User: The target is a glutathione S-transferase from Sphingomonas. What is its binding site like, and how does this 75-residue minibinder meet it?

Target: MLDDAQVLTEGPAILQYLADLRPKYGLAPENGSLERVRLQEWLNFITAEIHAGSSPLFDKSLPTAVQETVKAKLFRRLDIVEARLADADYLMGKRFTVADVYLFTVLGWMRFFSIGLDRWPSLPGYMRRVAERPSVSAALAREQEIAPVAE

Starting binder: DDDDDDVEKFLEKIEKILEKRLKKLRKMIEKVRKKAKDDDDDDLNFILYILLLFYFGIPAILMAVRVVLYASADD

Predicted starting complex, target first:
């Protein structure tokens, strides 16, 4: 169920499915728990407000005023992320989850939009913290082996 | 356990499928980027935008597949 046409609209569902394939690694709270609902809130926030919210910025033909409006809204969403990560290591607190996998990936795009993460004091440290996890470090190394994206 | 081995094989298959699709998209993006730059064609610029949307839509899933595959390294 992982074809190109489905990725943008099913990201939160697919991420939870992947986490639940190996539940012993704790990449999502137990299904049916209140904590799982909190994970779903973050996944929906990331997909709707950051992933979809930033996508118009790929269109270089947008008028400057439209780009500024899109960025202003995106910045307010990133303020919410900053407020959470100022008080916690990860979106769910101490526990790394697929919400952090998603956020890490979409925050990695901000350089394509000329958005530096230093505006949000906790985000650079968060990105390093996620990247330094052995599983994420291995995933990033695998990505470099097969064909890094020129940026 | 046998079920965990099946999950690992499934995830490796999904990883390969996603890698192939990213490679194809990357090549198409580079071809369209060069032609859009040379021809300054609005239709090609729109196609580039659509390709970039699909290209950046896949990486979160691929990262999650790999994180699940490598999760034991976090122990």
């Amino acid at each position: 169920m992982l074809d190109d046409a489905q990725v943008l609209t099913e990201g939160p569902a697919i991420l939870q499915y992947l986490a639940d394939l190996r539940p012993k690694y704790g990449l999502a709270p137990e299904n049916g728990s209140l904590e799982r609902v909190r994970l779903q809130e973050w996944l929906n926030f990331i997909t709707a407000e950051i992933h979809a919210g930033s996508s118009p910025l790929f269109d270089k033909s947008l008028p400057t005023a439209v780009q500024e409006t899109v960025k202003a809204k995106l910045f307010r969403r990133l303020d919410i992320v900053e407020a959470r990560l100022a008080d916690a290591d990860y979106l769910m607190g101490k526990r790394f989850t697929v919400a952090d996998v998603y956020l890490f990936t979409v925050l990695g795009w901000m350089r394509f939009f000329s958005i530096g993460l230093d505006r949000w004091p906790s985000l650079p440290g968060y990105m390093r913290r996620v990247a330094e996890r052995p599983s994420v470090s291995a995933a990033l190394a695998r990505e470099q082996e097969i064909a890094p994206v020129a940026e | 356990d046998d079920d965990d081995d099946d999950v690992e094989k499934f995830l490796e298959k999904i990883e390969k499928i996603l890698e192939k699709r990213l490679k194809k998209l990357r090549k198409m993006i580079e071809k369209v980027r060069k032609k859009a730059k040379d021809d300054d064609d609005d239709d090609l610029n729109f196609i580039l935008y659509i390709l970039l949307l699909f290209y950046f839509g896949i990486p979160a899933i691929l990262m999650a597949v790999r994180v699940v595959l490598y999760a034991s390294a976090d122990d």

Model: The site is mostly helical, with aliphatic and aromatic side chains alongside charged residues and loops. The binder meets it with two helices. All structures here are computed, and each outcome comes from comparing predicted interfaces, not from measurement.

User: How does a mutant with V7I in helix 1 and Y49N in helix 2 fare?

Model: The pair is predicted to be harmless, and the starting design remains the running best. Binder Ile7 lies against target Leu21 and Arg22, as valine did. Binder Asn49 gives up the tyrosine's contact with target Phe58 but hydrogen bonds to Asp59, possibly an even trade.

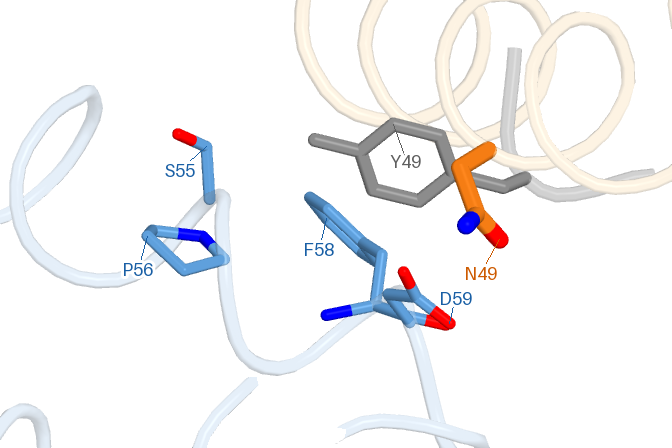
Y49N beside target Ser55, Pro56, Phe58 and Asp59, with the old side chain gray, the new one orange and target residues blue. The close-ups each come from a single predicted structure, whose polar contacts are dashed; the discussion ignores those that don't recur across predictions.

User: What about V7Y with D74R, near the binder's two ends?

Model: That mutant ranks lower and is dropped. Binder Tyr7 keeps the valine's partners. Binder Asp74 had a salt bridge to target Arg133 and hydrogen bonds to Ser135, whereas arginine only rests against target Pro134 and Ala138. Reversing a well-paired charge is the likelier cause, though neither change is tested alone.

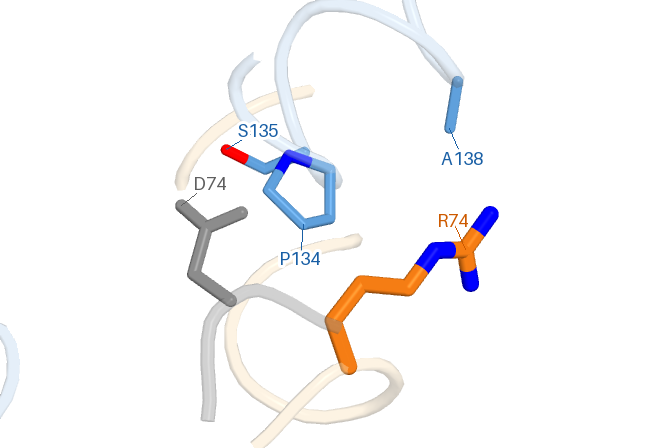
D74R with target Pro134, Ser135 and Ala138, the old binder overlaid on the new pose.

User: And I14L in helix 1 with L53I in helix 2?

Model: Predicted binding is improved, so both enter the running best. Binder Leu14 grazes target Leu18, where isoleucine had no lasting contact, and binder residue 53 moves from target Ser55 and Phe58 to Leu8. Both changes only alter branching, which suggests a better fit of shape at one or both positions.

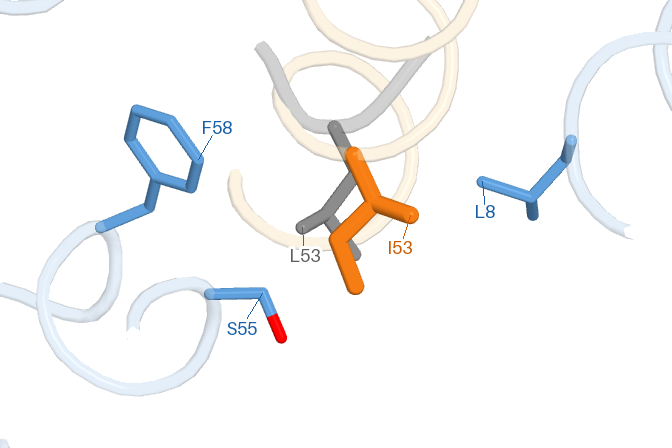
L53I among target Leu8, Ser55 and Phe58.

User: What do E15W and A73V do?

Model: They are expected to reduce affinity greatly and are discarded. In helix 1, binder Glu15 formed a salt bridge with target Arg142, which tryptophan can only lean on. Binder Val73 keeps target Pro134 and adds Ser135. The bridge from binder Arg21 to target Asp4 also disappears, so lost charge pairing may be responsible.

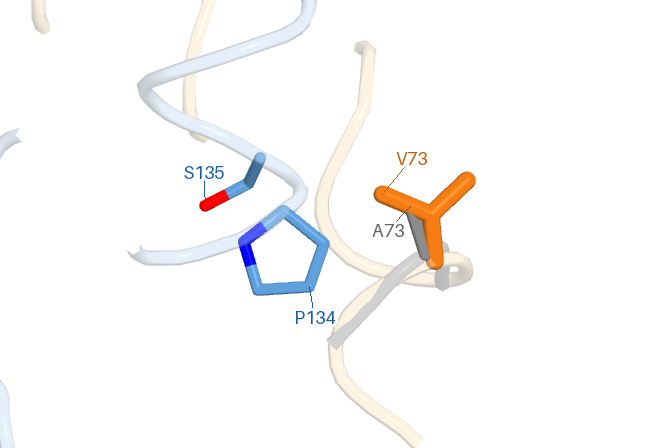
A73V next to target Pro134 and Ser135.

User: How about Y55I and A64K, both in helix 2?

Model: This mutant ranks far worse, and the running best stands. Binder Ile55 loses the tyrosine's contact with target Val149. Binder Ala64 sat lightly by target Leu15, Leu18 and Val101; lysine presses against Leu15, Val101 and Tyr102, and the binder shifts. A long, charged side chain probably suits this nonpolar patch poorly, although Y55I may share the blame.

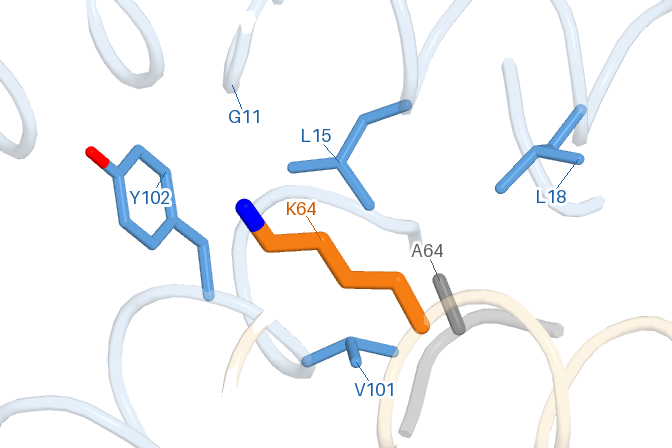
A64K amid target Gly11, Leu15, Leu18, Val101 and Tyr102.

User: What happens with L52K in helix 2?

Model: It is predicted to be helpful and is carried forward. Binder Leu52 simply lay against target Phe58. Lysine preserves that contact and adds hydrogen bonds to the backbone of target Phe58 and Ala150. Its carbon chain seems to do the leucine's job while its amino group reaches backbone carbonyls.

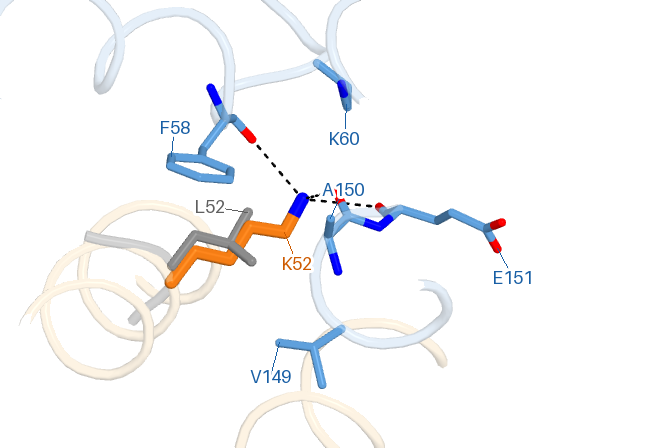
L52K with target Phe58, Lys60, Val149, Ala150 and Glu151.

User: And R21E together with S72M?

Model: Predicted binding is sharply reduced, so neither stays. In helix 1, binder Arg21 hydrogen bonded to the backbone of target Leu2, touched Asp3 and formed a salt bridge with Asp4. Glutamate loses all this and puts a negative charge by that same Asp4, a likely source of repulsion. Binder Met72 retains target Tyr25 and adds Arg22, with an effect that cannot be separated.

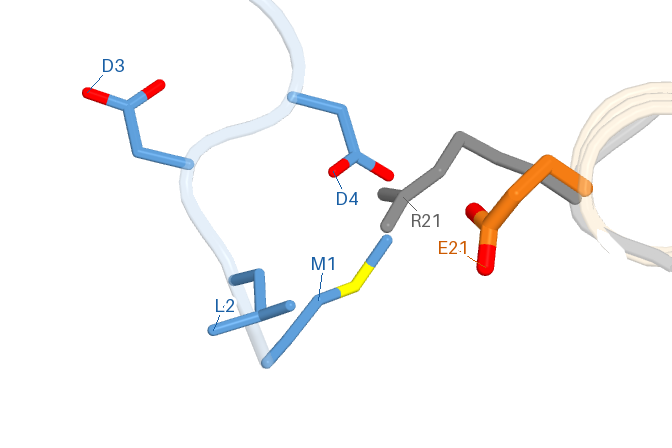
R21E near target Met1, Leu2, Asp3 and Asp4.

User: What does R21Y do alone?

Model: It ranks lower and is set aside. Binder Tyr21 finds no stable partner, so the arginine's links to target Leu2, Asp3 and Asp4 vanish. This isolated change suggests that the target's acidic N-terminus favors a positive hydrogen bond donor.

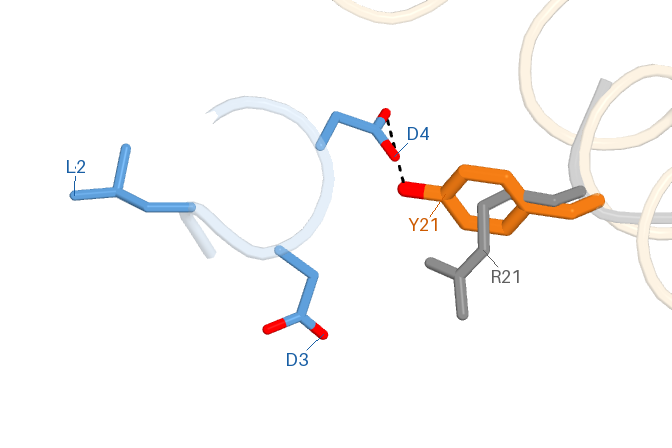
R21Y beside target Leu2, Asp3 and Asp4.

User: How does V67L in helix 2 fare?

Model: The change is predicted to be harmful, and valine stays. Binder Leu67 still meets target Val101, Ser135 and Val136, but exchanges Leu27 for Phe96. Distant contacts fade too, including the hydrogen bond from binder Lys52 to target Phe58. The larger side chain may nudge the helix out of a snug seat.

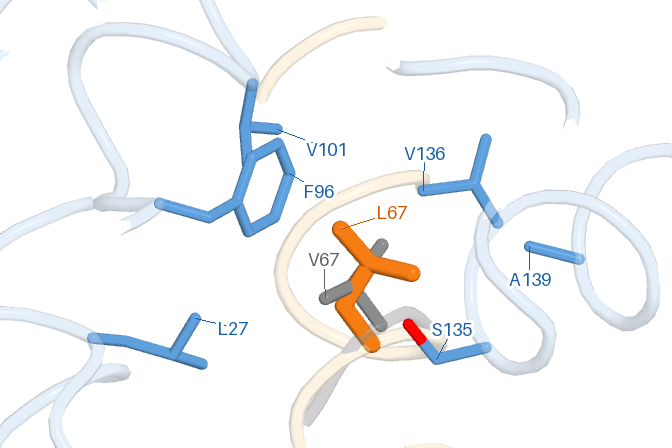
V67L among target Leu27, Phe96, Val101, Ser135, Val136 and Ala139.

User: What about E8M in helix 1 with F54L in helix 2?

Model: The mutant ranks worse and is not kept. Binder Glu8 brushed target Arg22, while methionine has no consistent contact. Binder Leu54 touches target Asp4, as phenylalanine did. Elsewhere binder Val67 loses target Val101 and Ser135, but the small local differences do not clearly explain the result.

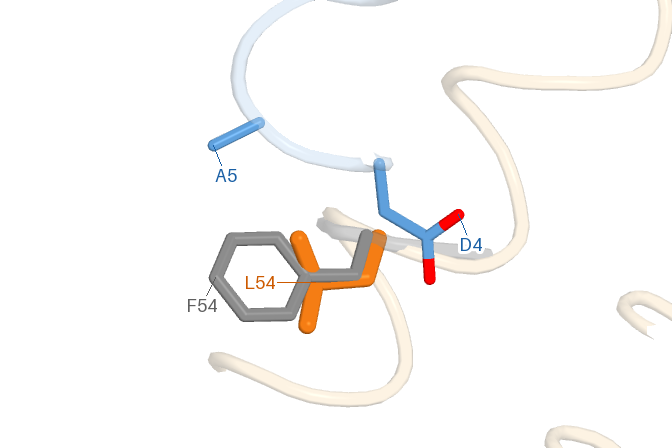
F54L by target Asp4 and Ala5.

User: And F10L with F54W?

Model: Together they are expected to reduce affinity, so both phenylalanines remain. In helix 1, binder Leu10 holds target Leu21 but loses Tyr17, and in helix 2, binder Trp54 no longer settles against target Asp4. Binder Lys52 also loses its hydrogen bonds to the target backbone. Either the leucine's shorter reach or the tryptophan's bulk could be at fault.

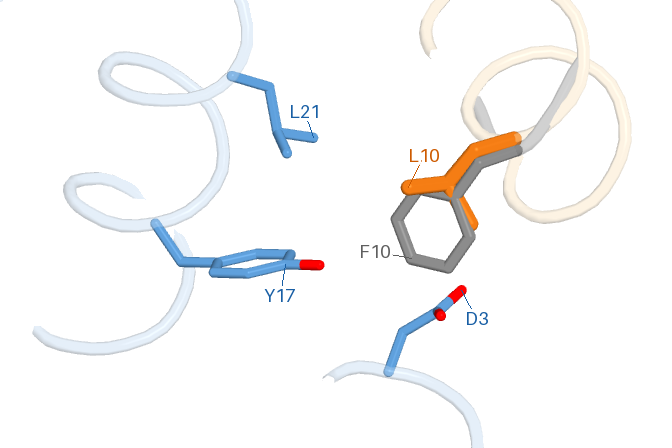
F10L with target Asp3, Tyr17 and Leu21.

User: What is the effect of R66P?

Model: It ranks far lower and is rejected. Binder Pro66 touches target Ala139 and Arg142, as arginine did, and even removes a close pairing of positive charges. However, proline lacks the backbone amide hydrogen that a helix uses, so it probably distorts helix 2. The salt bridge from binder Glu19 to target Arg142 goes, as does the contact between binder Phe56 and target Val149.

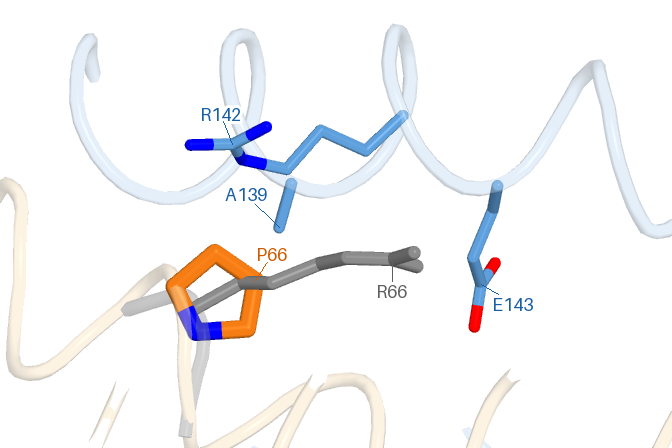
R66P alongside target Ala139, Arg142 and Glu143.

User: How about the neighboring changes P59H and A60L?

Model: This mutant ranks higher and becomes the running best. In the middle of helix 2, binder Pro59 only touched target Trp109; histidine hydrogen bonds to Trp109 and Glu143 and also meets Ile146. Binder Leu60 keeps the alanine's contacts with target Tyr102 and Thr105 and extends to Trp109. New polar bonds, fuller packing and removal of a helical proline could each contribute.

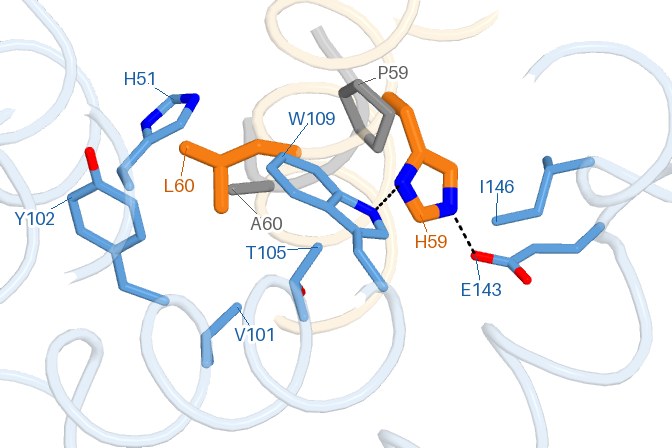
P59H and A60L with target His51, Val101, Tyr102, Thr105, Trp109, Glu143 and Ile146.

User: What does F54L do by itself on this design?

Model: Predicted binding is essentially unchanged, and the running best keeps phenylalanine. Binder Leu54 retains target Asp4 while losing Leu8, so the ring appears dispensable. That hints at E8M as the problem in the earlier pair, though the surrounding design has since changed.

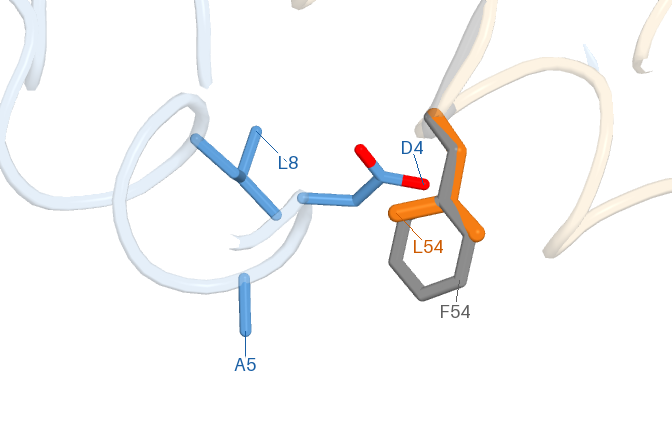
F54L near target Asp4, Ala5 and Leu8.

User: And A73Q, near the end of helix 2?

Model: It is predicted to be harmless but is not adopted. Binder Gln73 rests on target Pro134 just as alanine did. Its amide gains no hydrogen bond to the target, which may be why the extra length adds nothing.

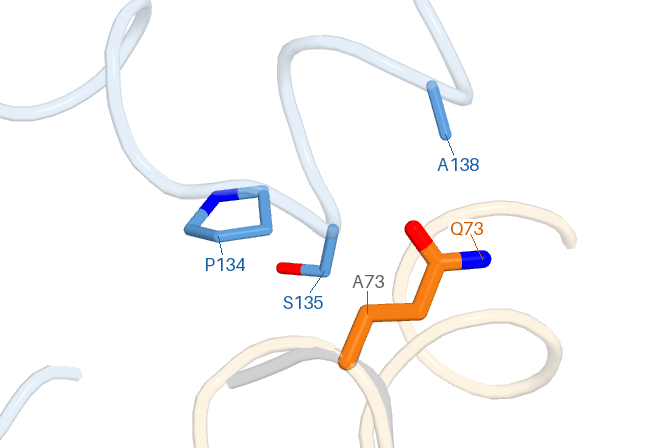
A73Q beside target Pro134, Ser135 and Ala138.

User: How does R66K compare?

Model: It ranks about the same, so arginine stays. Binder Lys66 keeps target Ala139 and hydrogen bonds to the backbone of Arg142. Binder Glu19 loses its salt bridge here too, which suggests that proline's large penalty came from the helix backbone more than from losing that bridge or the arginine.

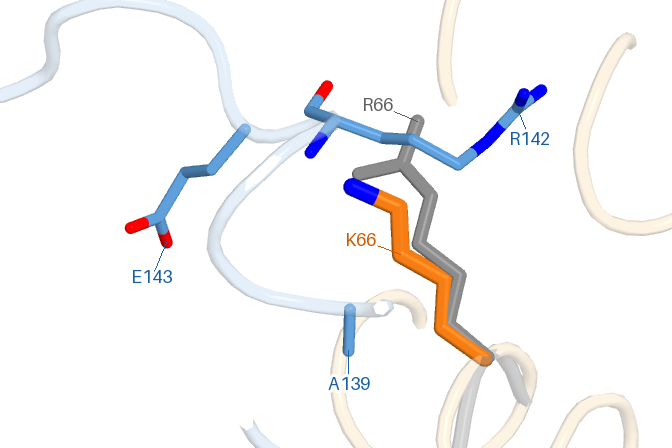
R66K with target Ala139, Arg142 and Glu143.

User: What about I53F and F56Y in helix 2?

Model: Predicted binding is reduced, and neither is retained. Binder Phe53 keeps target Leu8 and Ser55 but loses Phe58. Binder Tyr56 stays among target Phe58, Trp109 and Phe112, but trades packing against Ile146, Val149 and Ala150 for a Pro148 contact and a hydrogen bond to the Val149 backbone. Binder Arg26 and Arg33 lose hydrogen bonds to that same target tail, so the added bulk may displace it.

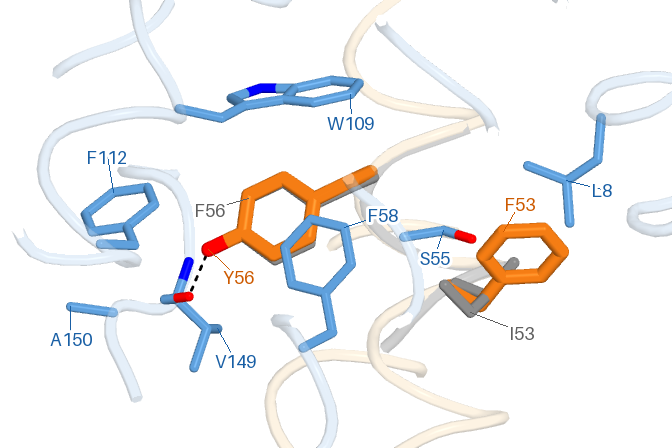
I53F and F56Y among target Leu8, Ser55, Phe58, Trp109, Phe112, Val149 and Ala150.

User: And L14Q with K23E in helix 1?

Model: The mutant ranks roughly level with the running best, which stands. Binder Gln14 gives up a faint contact with target Leu18, while binder Glu23 just reaches target Gln144, where lysine had no regular partner. Both positions seem peripheral enough to tolerate these changes.

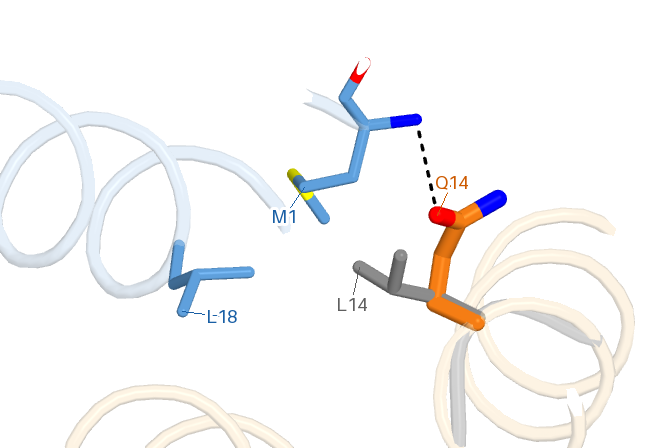
L14Q near target Met1 and Leu18.

User: What happens with L11R and R21F, also in helix 1?

Model: The pair is predicted to be harmful and is left out. Binder Arg11 loses the leucine's light contacts with target Leu18, Leu21 and Arg22. Binder Phe21 can form neither the hydrogen bond to target Leu2 nor the salt bridge to Asp4. This fits the other replacements of binder Arg21, though L11R may contribute.

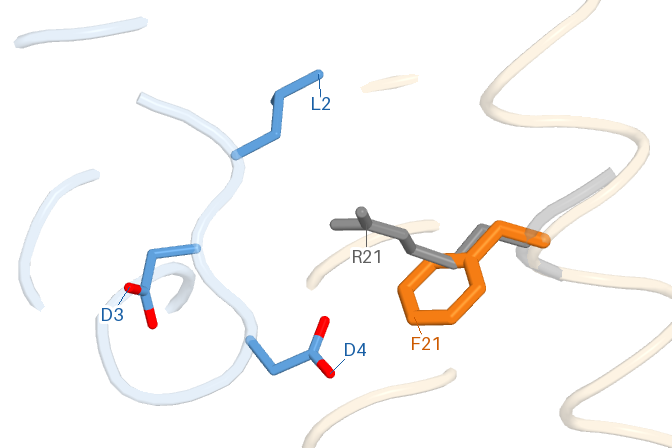
R21F by target Leu2, Asp3 and Asp4.

User: Which design is best overall?

Model: It carries I14L, L52K, L53I, P59H and A60L, and it ranks far better than the start, with a confidently predicted interface.

Final binder: DDDDDDVEKFLEKLEKILEKRLKKLRKMIEKVRKKAKDDDDDDLNFILYILKIFYFGIHLILMAVRVVLYASADD

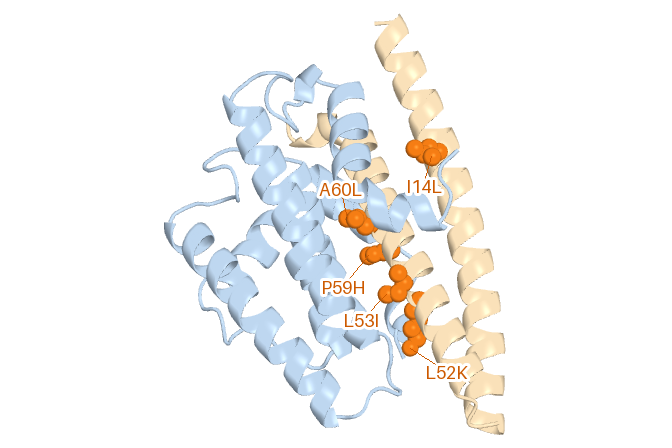
The whole final complex, with the target pale blue, the binder pale orange and side chains that differ from the start as orange spheres.

User: So what does this target want from a binder?

Model: The predictions favor a largely hydrophobic helix 2 with closely fitted side chains. Binder Ile53 and Phe56 cover target Phe58, binder Leu60 lies against target Tyr102, Thr105 and Trp109, and binder Ala64 and Val67 occupy spots that appear to suit small nonpolar residues. Polar groups are favored where they add hydrogen bonds while preserving packing, as binder Lys52 does with the target backbone and binder His59 with target Trp109 and Glu143.

Around that core, the predictions favor complementary charges: binder Arg21 with target Asp4, binder Glu15 with target Arg142, and binder Asp74 with target Arg133. Support is clearest for binder Arg21, Lys52 and Val67, whose positions were changed alone; the other preferences are inferred from paired changes.

The modelled results argue against removing those charge pairs, putting proline at binder position 66 or lysine at 64, and enlarging the side chains at 53, 56 or 67. They leave room for leucine at binder position 54, lysine at 66 and glutamine at 73.